Reading a minibinder's interface, change by change

The starting design is a 63-residue minibinder whose two helices lie against ribosomal RNA large subunit methyltransferase H from a Hyphomicrobiales bacterium. Every structure and binding effect described here is computed, and none is measured.

Target sequence: MQIFIGAIGRLKKSDELNLCNKFETRIKNAGAQLGFTQFNHLDFDEDRHQQVQTRKNNEAEKLLKSVPKGAIIVALDEFGKQFTSVDFSQKIATYRDDGHSCIAFLLGGPDGHGQQVLNQADLKLSLSKMTWPHQIARALLFEQIYRAITIMSNHPYHRE

Starting binder: SDEEIKDYMILMRLIARYGIEEIKKEAEKAGEGPEKVKEKIQEIAKEVEKMLKDFLKEMIRLM

This is the structural model for those sequences.
């Protein structure tokens, strides 16, 4: 299964970018043996339209256009469902085991996701009730995906 | 690993630092007093504490 991350907002040179790169490398290395054979990350500039709804709609169109066909769409939304790390890991593993070709995590711009993303999302995920800047939210998402993979690789050995 | 724990601690430090900086910017803009700023910083500290506890719980389980 491919892991795809689409985000509004560019990662700049920062500690957050360095962390994202480290977690991405760890995801690729640990995930391959678990059936996560590809990891792709695309970011886009924030839309510049003056009207909030038009900006959100334009950003949503860019995100959805970038998503591989037939992907499970996970929209990050502060009002979404929170999971324990174990439950999140199991959710991803279930999508893999059900034969889905891709899981796509979508991070919206500063104003949140446009309605198109929310309507098409198979899951609305909250990492925290706090609103974080896009670079921190990105790093946190990458860490949570890596944590989910480490749980999958170790989960059976403690219960058997 | 020790390096993975270190990287997670860097992430928690960035979250706390940024949250405090944003609270201060918003308080200055809105004219909020030090009591309200302290309350908002305490909320960030609780959220960071929760994330750290969850992380350590998973690290202990994986040991």
């Amino acid at each position: 299964m491919q892991i795809f991350i689409g985000a509004i907002g560019r990662l700049k040179k920062s500690d957050e970018l360095n962390l994202c790169n480290k977690f991405e490398t760890r995801i690729k290395n640990a995930g391959a043996q678990l059936g996560f054979t590809q990891f792709n990350h695309l970011d886009f500039d924030e839309d510049r339209h003056q009207q909030v709804q038009t900006r959100k709609n334009n950003e949503a169109e860019k995100l959805l256009k970038s998503v591989p066909k037939g992907a499970i769409i996970v929209a990050l939304d502060e009002f979404g469902k929170q999971f324990t790390s174990v439950d999140f890991s199991q959710k991803i593993a279930t999508y893999r085991d059900d034969g889905h070709s891709c899981i796509a995590f979508l991070l919206g711009g500063p104003d949140g996701h446009g309605q198109q993303v929310l309507n098409q999302a198979d899951l609305k995920l909250s990492l925290s009730k706090m609103t974080w800047p896009h670079q921190i939210a990105r790093a946190l998402l990458f860490e949570q995906i890596y944590r989910a993979i480490t749980i999958m690789s170790n989960h059976p050995y403690h219960r058997e | 690993s020790d390096e993975e724990i270190k990287d997670y601690m860097i992430l928690m430090r960035l979250i706390a630092r940024y949250g405090i900086e944003e609270i201060k910017k918003e308080a200055e803009k809105a004219g909020e007093g030090p009591e309200k700023v302290k309350e908002k910083i305490q909320e960030i500290a609780k959220e960071v504490e929760k994330m750290l506890k969850d992380f350590l719980k998973e690290m202990i389980r994986l040991m």

On the binder's first helix, L11 rests against target L19, A139, L140 and E143, while D7 forms salt bridges with target K22 and R26. The second helix runs past target M130, W132 and R147. Each design below is compared with the working design, the best one so far.

What happens with E to D at position 3 and D to E at position 54?

Prediction: The ranking is about the same, so the working design stays. Binder residue 3 only grazes target R26 before and after, and residue 54 likewise grazes R147. Both changes keep their charge at the rim, which may explain the tolerance.

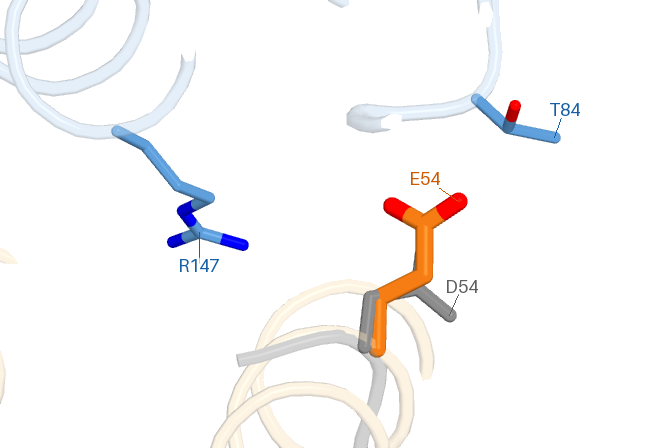
D to E at position 54 beside target T84 and R147, with the old side chain gray, the new one orange and target residues blue. Only one of the repeated predictions is pictured each time, with dashes for its possible hydrogen bonds; only those that persist from model to model count as bonds in the text.

How about L to A at position 11 with F to R at position 55?

Prediction: This design ranks far worse and cannot be placed reliably on the target. Alanine would likely leave a hollow where binder L11 meets target L19 and L140. Arginine puts positive charge where binder F55 lies against target R147. Either could hurt.

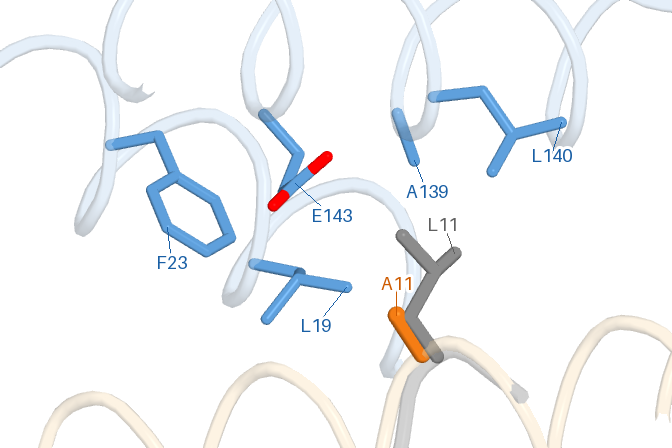
L to A at position 11, with target L19, A139, L140 and E143.

What follows from E to V at position 3 and I to A at position 44?

Prediction: The calculation disfavors the pair, and the binder's placement is uncertain. Binder E3 hardly reaches the target, but I44 leans on target M130, so lost nonpolar contact is a plausible cause.

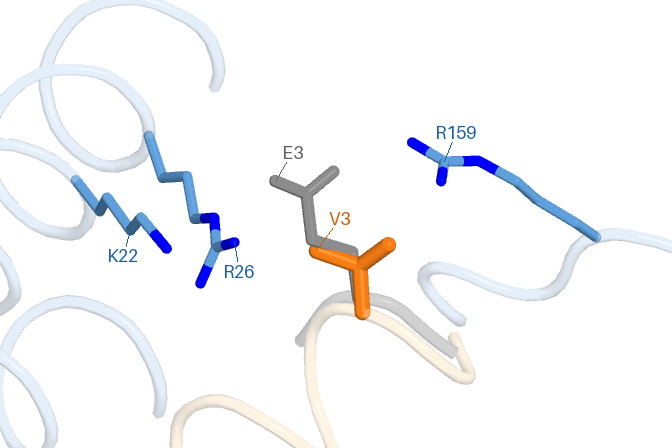
E to V at position 3 near target K22 and R26.

Does F to D at position 55, with M to L at position 63, make a difference?

Prediction: It ranks worse, with no dependable docking. Binder M63 only brushes target H158. Aspartate at 55 might pair with target R147, but it gives up a broad nonpolar surface and sits near target E143.

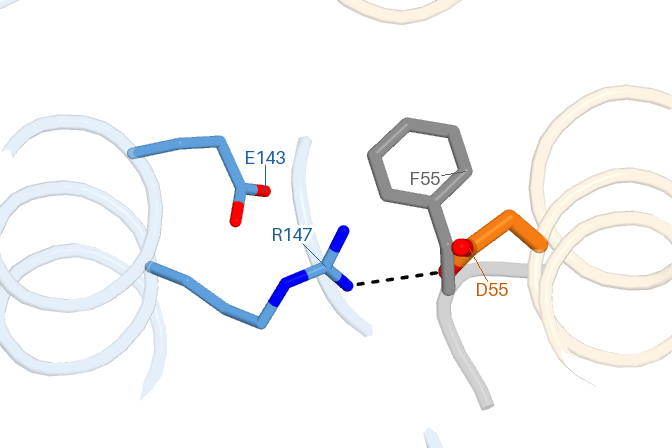
F to D at position 55 between target E143 and R147.

How do D to F at position 7, L to M at position 11 and R to N at position 61 fare?

Prediction: Together they are disfavored, and the arrangement is unresolved. Phenylalanine cannot reproduce binder D7's salt bridges to target K22 and R26, and flexible methionine may fit less snugly than leucine. Binder R61 has little contact to lose here.

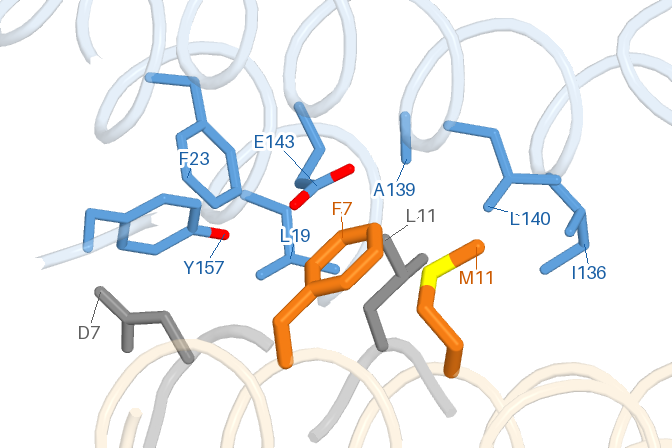
D to F at position 7 and L to M at position 11, with target L19, F23, L140 and E143.

What about D to A at position 7, L to P at position 14 and Y to N at position 18?

Prediction: The result ranks far worse and lacks a trustworthy placement. The changes remove binder D7's charge and the ring with which Y18 covers target P133 and I136. Proline may also distort the helix where binder L14 meets target D15 and E16.

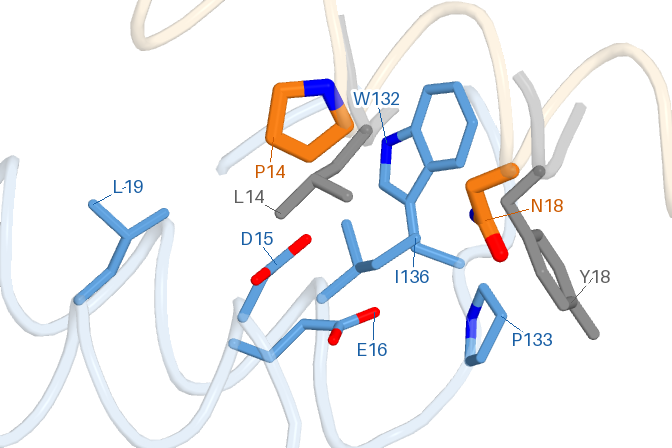
Y to N at position 18 and L to P at position 14, laid onto the earlier pose, near target D15, E16, P133 and I136.

Where do Y to N at position 8 and R to K at position 61 lead?

Prediction: They rank worse, leaving the binding geometry in doubt. Binder Y8 lies on target E143 and hydrogen-bonds to R147, a reach that asparagine probably lacks. The change at 61 keeps its charge and looks milder.

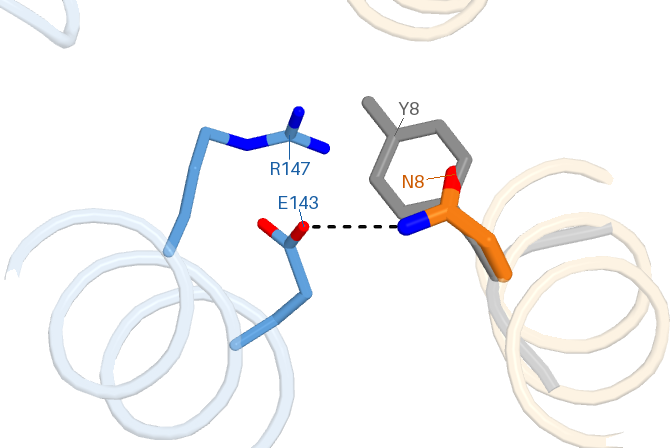
Y to N at position 8 beside target E143 and R147.

What is the effect of Y to M at position 18, F to Y at position 55 and E to K at position 58?

Prediction: The calculation disfavors this set and settles on no clear arrangement. The binder loses its ring over target P133, adds a hydroxyl near target R147 and reverses a charge by target S85. Their separate effects are unknown.

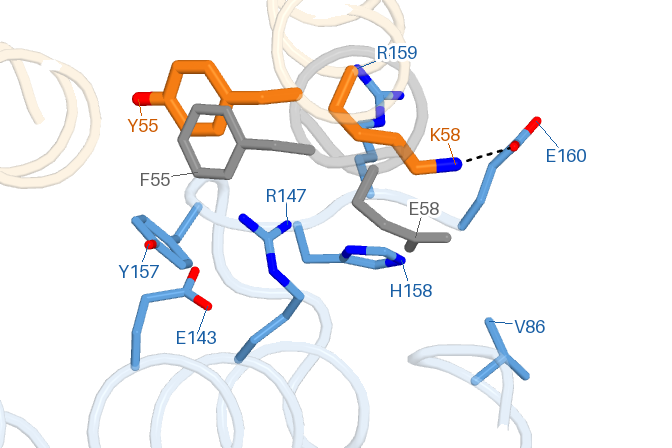
E to K at position 58 and F to Y at position 55, with target V86, E143 and R147.

How does the binder take E to Q at position 3, E to Y at position 4 and D to Q at position 7?

Prediction: It ranks far worse, and its position is uncertain. All these changes remove negative charge facing target K22 and R26. Binder D7, which makes the salt bridges, may be the costliest loss.

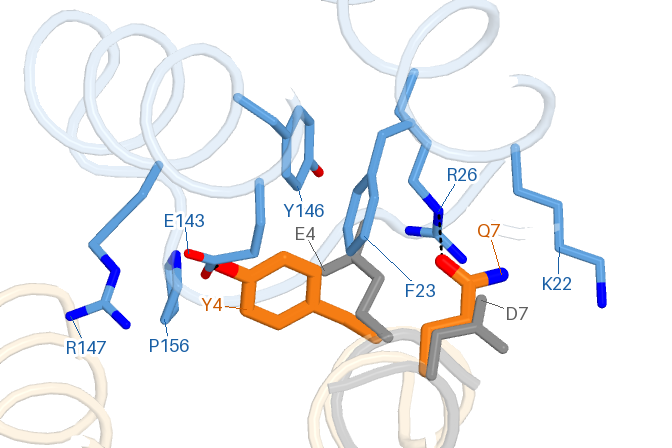
E to Y at position 4 and D to Q at position 7, with target K22, R26 and Y146.

What comes of E to F at position 3, L to R at position 14 and R to Q at position 61?

Prediction: This combination is disfavored, without a reliable model of the complex. Arginine at 14 might seem suited to target D15 and E16, but it sacrifices leucine's compact packing. The other two changes cloud that reading.

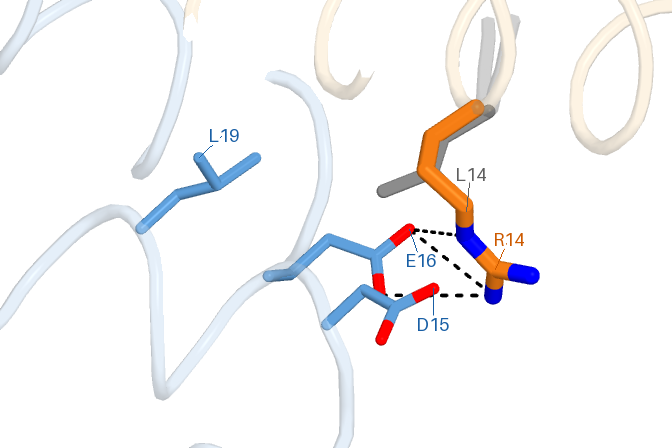
L to R at position 14 near target D15, E16 and L19.

And E to L at position 4 with I to L at position 10?

Prediction: The pair ranks far better and becomes the working design. Binder L4 still lies against target R26 and Y146, though without glutamate's hydrogen bond to Y146. Binder L10 keeps target L19 and also reaches D15. Nearby, binder Y8 gains target F23 and moves its hydrogen bond from R147 to E143. Better nonpolar fit along the helix may explain the gain, but neither change is tested alone.

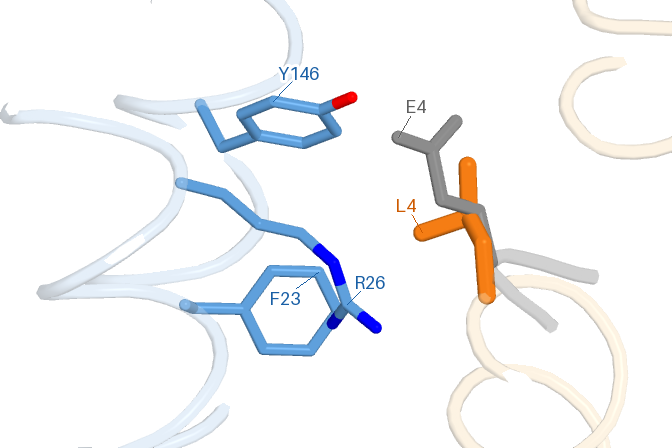
E to L at position 4, with target F23, R26 and Y146.

What do I to V at position 15, K to N at position 29 and F to L at position 55 do?

Prediction: The calculation favors them, and all are carried into the working design. Binder V15 keeps target W132, and L55 keeps target E143, but both let go of L140. Binder residue 29, in the loop, makes no lasting target contact in either form. The contacts do not explain the improvement.

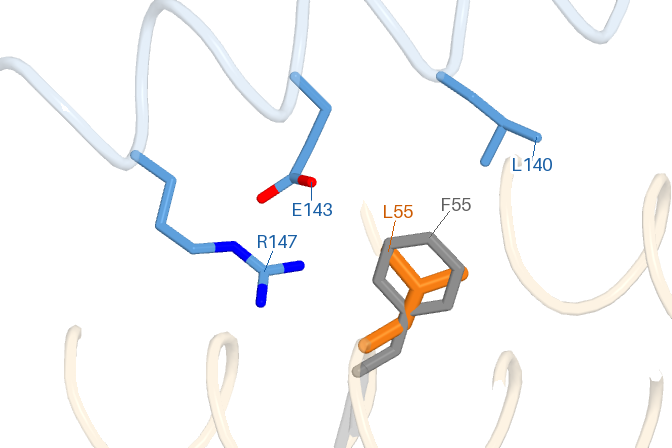
F to L at position 55 beside target L140, E143 and R147.

How do Y to L at position 18, V to M at position 48 and E to K at position 58 compare?

Prediction: They rank far worse. In the working design, binder Y18 spans target M130, W132, P133 and I136 and hydrogen-bonds to the T131 backbone; leucine retains only I136. Binder residue 48 loses target M130. At 58, a salt bridge to target R147 becomes a pairing of like charges, which new contact with target Y157 apparently cannot offset.

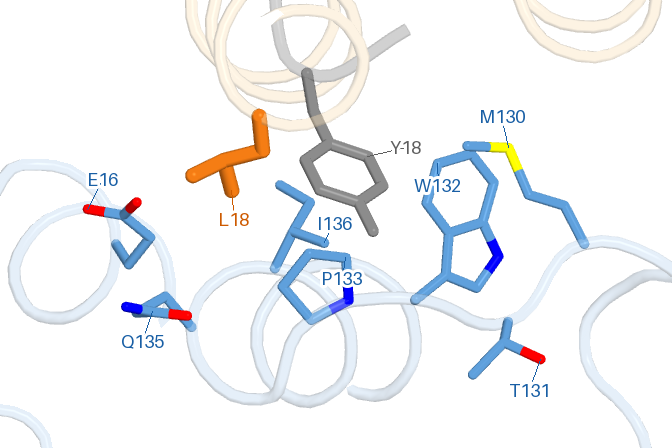
Y to L at position 18, with target M130, T131, W132, P133 and I136.

What happens with E to D at position 3 and L to P at position 14?

Prediction: This design is strongly disfavored and has no convincing placement. Binder E3 now forms a salt bridge with target K22, which shortening could weaken. Still, aspartate there was tolerated earlier, so helix-breaking proline is the likelier cause.

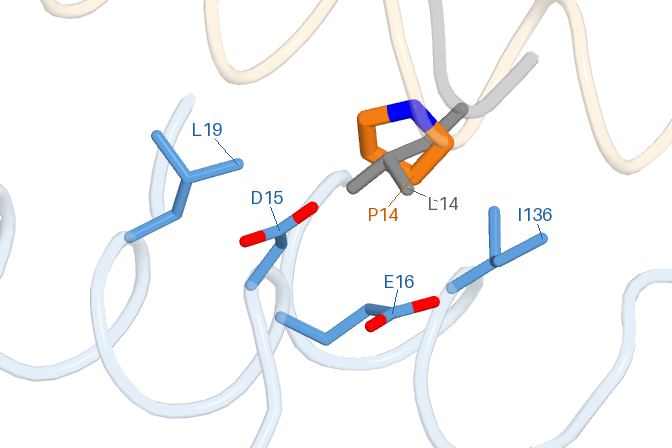
L to P at position 14 near target D15, E16 and L19.

What about E to D at positions 22 and 47, with L to D at position 62?

Prediction: The design ranks far worse. Binder residue 22 nearly loses target M130, while residue 47 keeps its hydrogen bond to target S128 but no longer rests on K129 or M130. Residue 62 has no stable target contact either way. Shorter side chains seem to cover this loop less well, and aspartate also suits helices poorly.

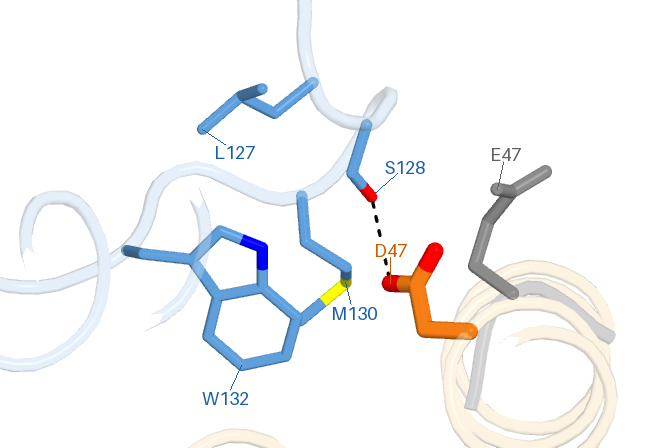
E to D at position 47, with the old binder laid onto the new pose, near target S128 and M130.

How do L to Y at position 11 and R to E at position 61 turn out?

Prediction: The calculation strongly disfavors them. Binder Y11 still meets target L19, L140 and E143, but the binder shifts, and Y18 loses target M130 and the T131 backbone. Binder residue 61 loses a hydrogen bond to target T150. The bulkier ring may be prying the helix out of place.

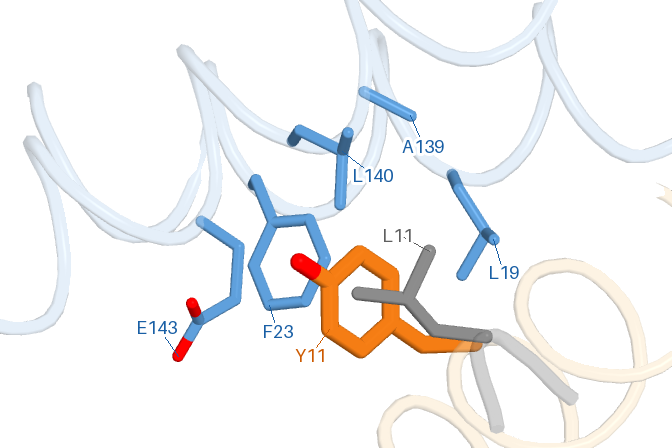
L to Y at position 11, with target L19, F23, L140 and E143.

The best design carries L4, L10, V15, N29 and L55. It ranks far better than the start, and its predicted interface is confident.

Final binder: SDELIKDYMLLMRLVARYGIEEIKKEAENAGEGPEKVKEKIQEIAKEVEKMLKDLLKEMIRLM

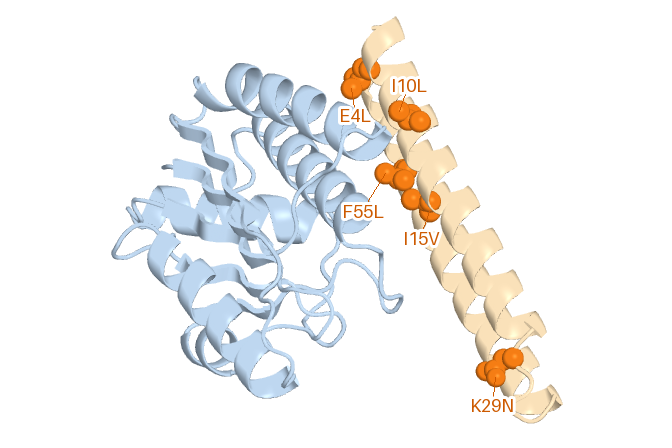
The final complex, with the target pale blue, the binder pale orange and side chains that differ from the start as orange spheres.

Although every design combines changes, the predictions favor a consistent pattern. The binder's first helix does best with leucines at 4, 10, 11 and 14, along the target surface around R26, L19, L140 and E16. Binder D7 supplies negative charge for target K22 and R26. Tyrosine suits position 8, against target F23 and E143, and position 18, across the target's M130 to I136 stretch. Binder E22, I44, E47 and V48 surround target M130, with V15 and M51 on W132. Further along, the favored design has leucine at 55, acidic residues at 54 and 58 for target R147, and R61 for target T150.

The predictions disfavor designs with proline at 14, a replacement for L11 or either tyrosine, no charge at 7, a charged or hydroxyl-bearing residue at 55, lysine at 58, or shorter side chains at 22, 44 and 47 around target M130.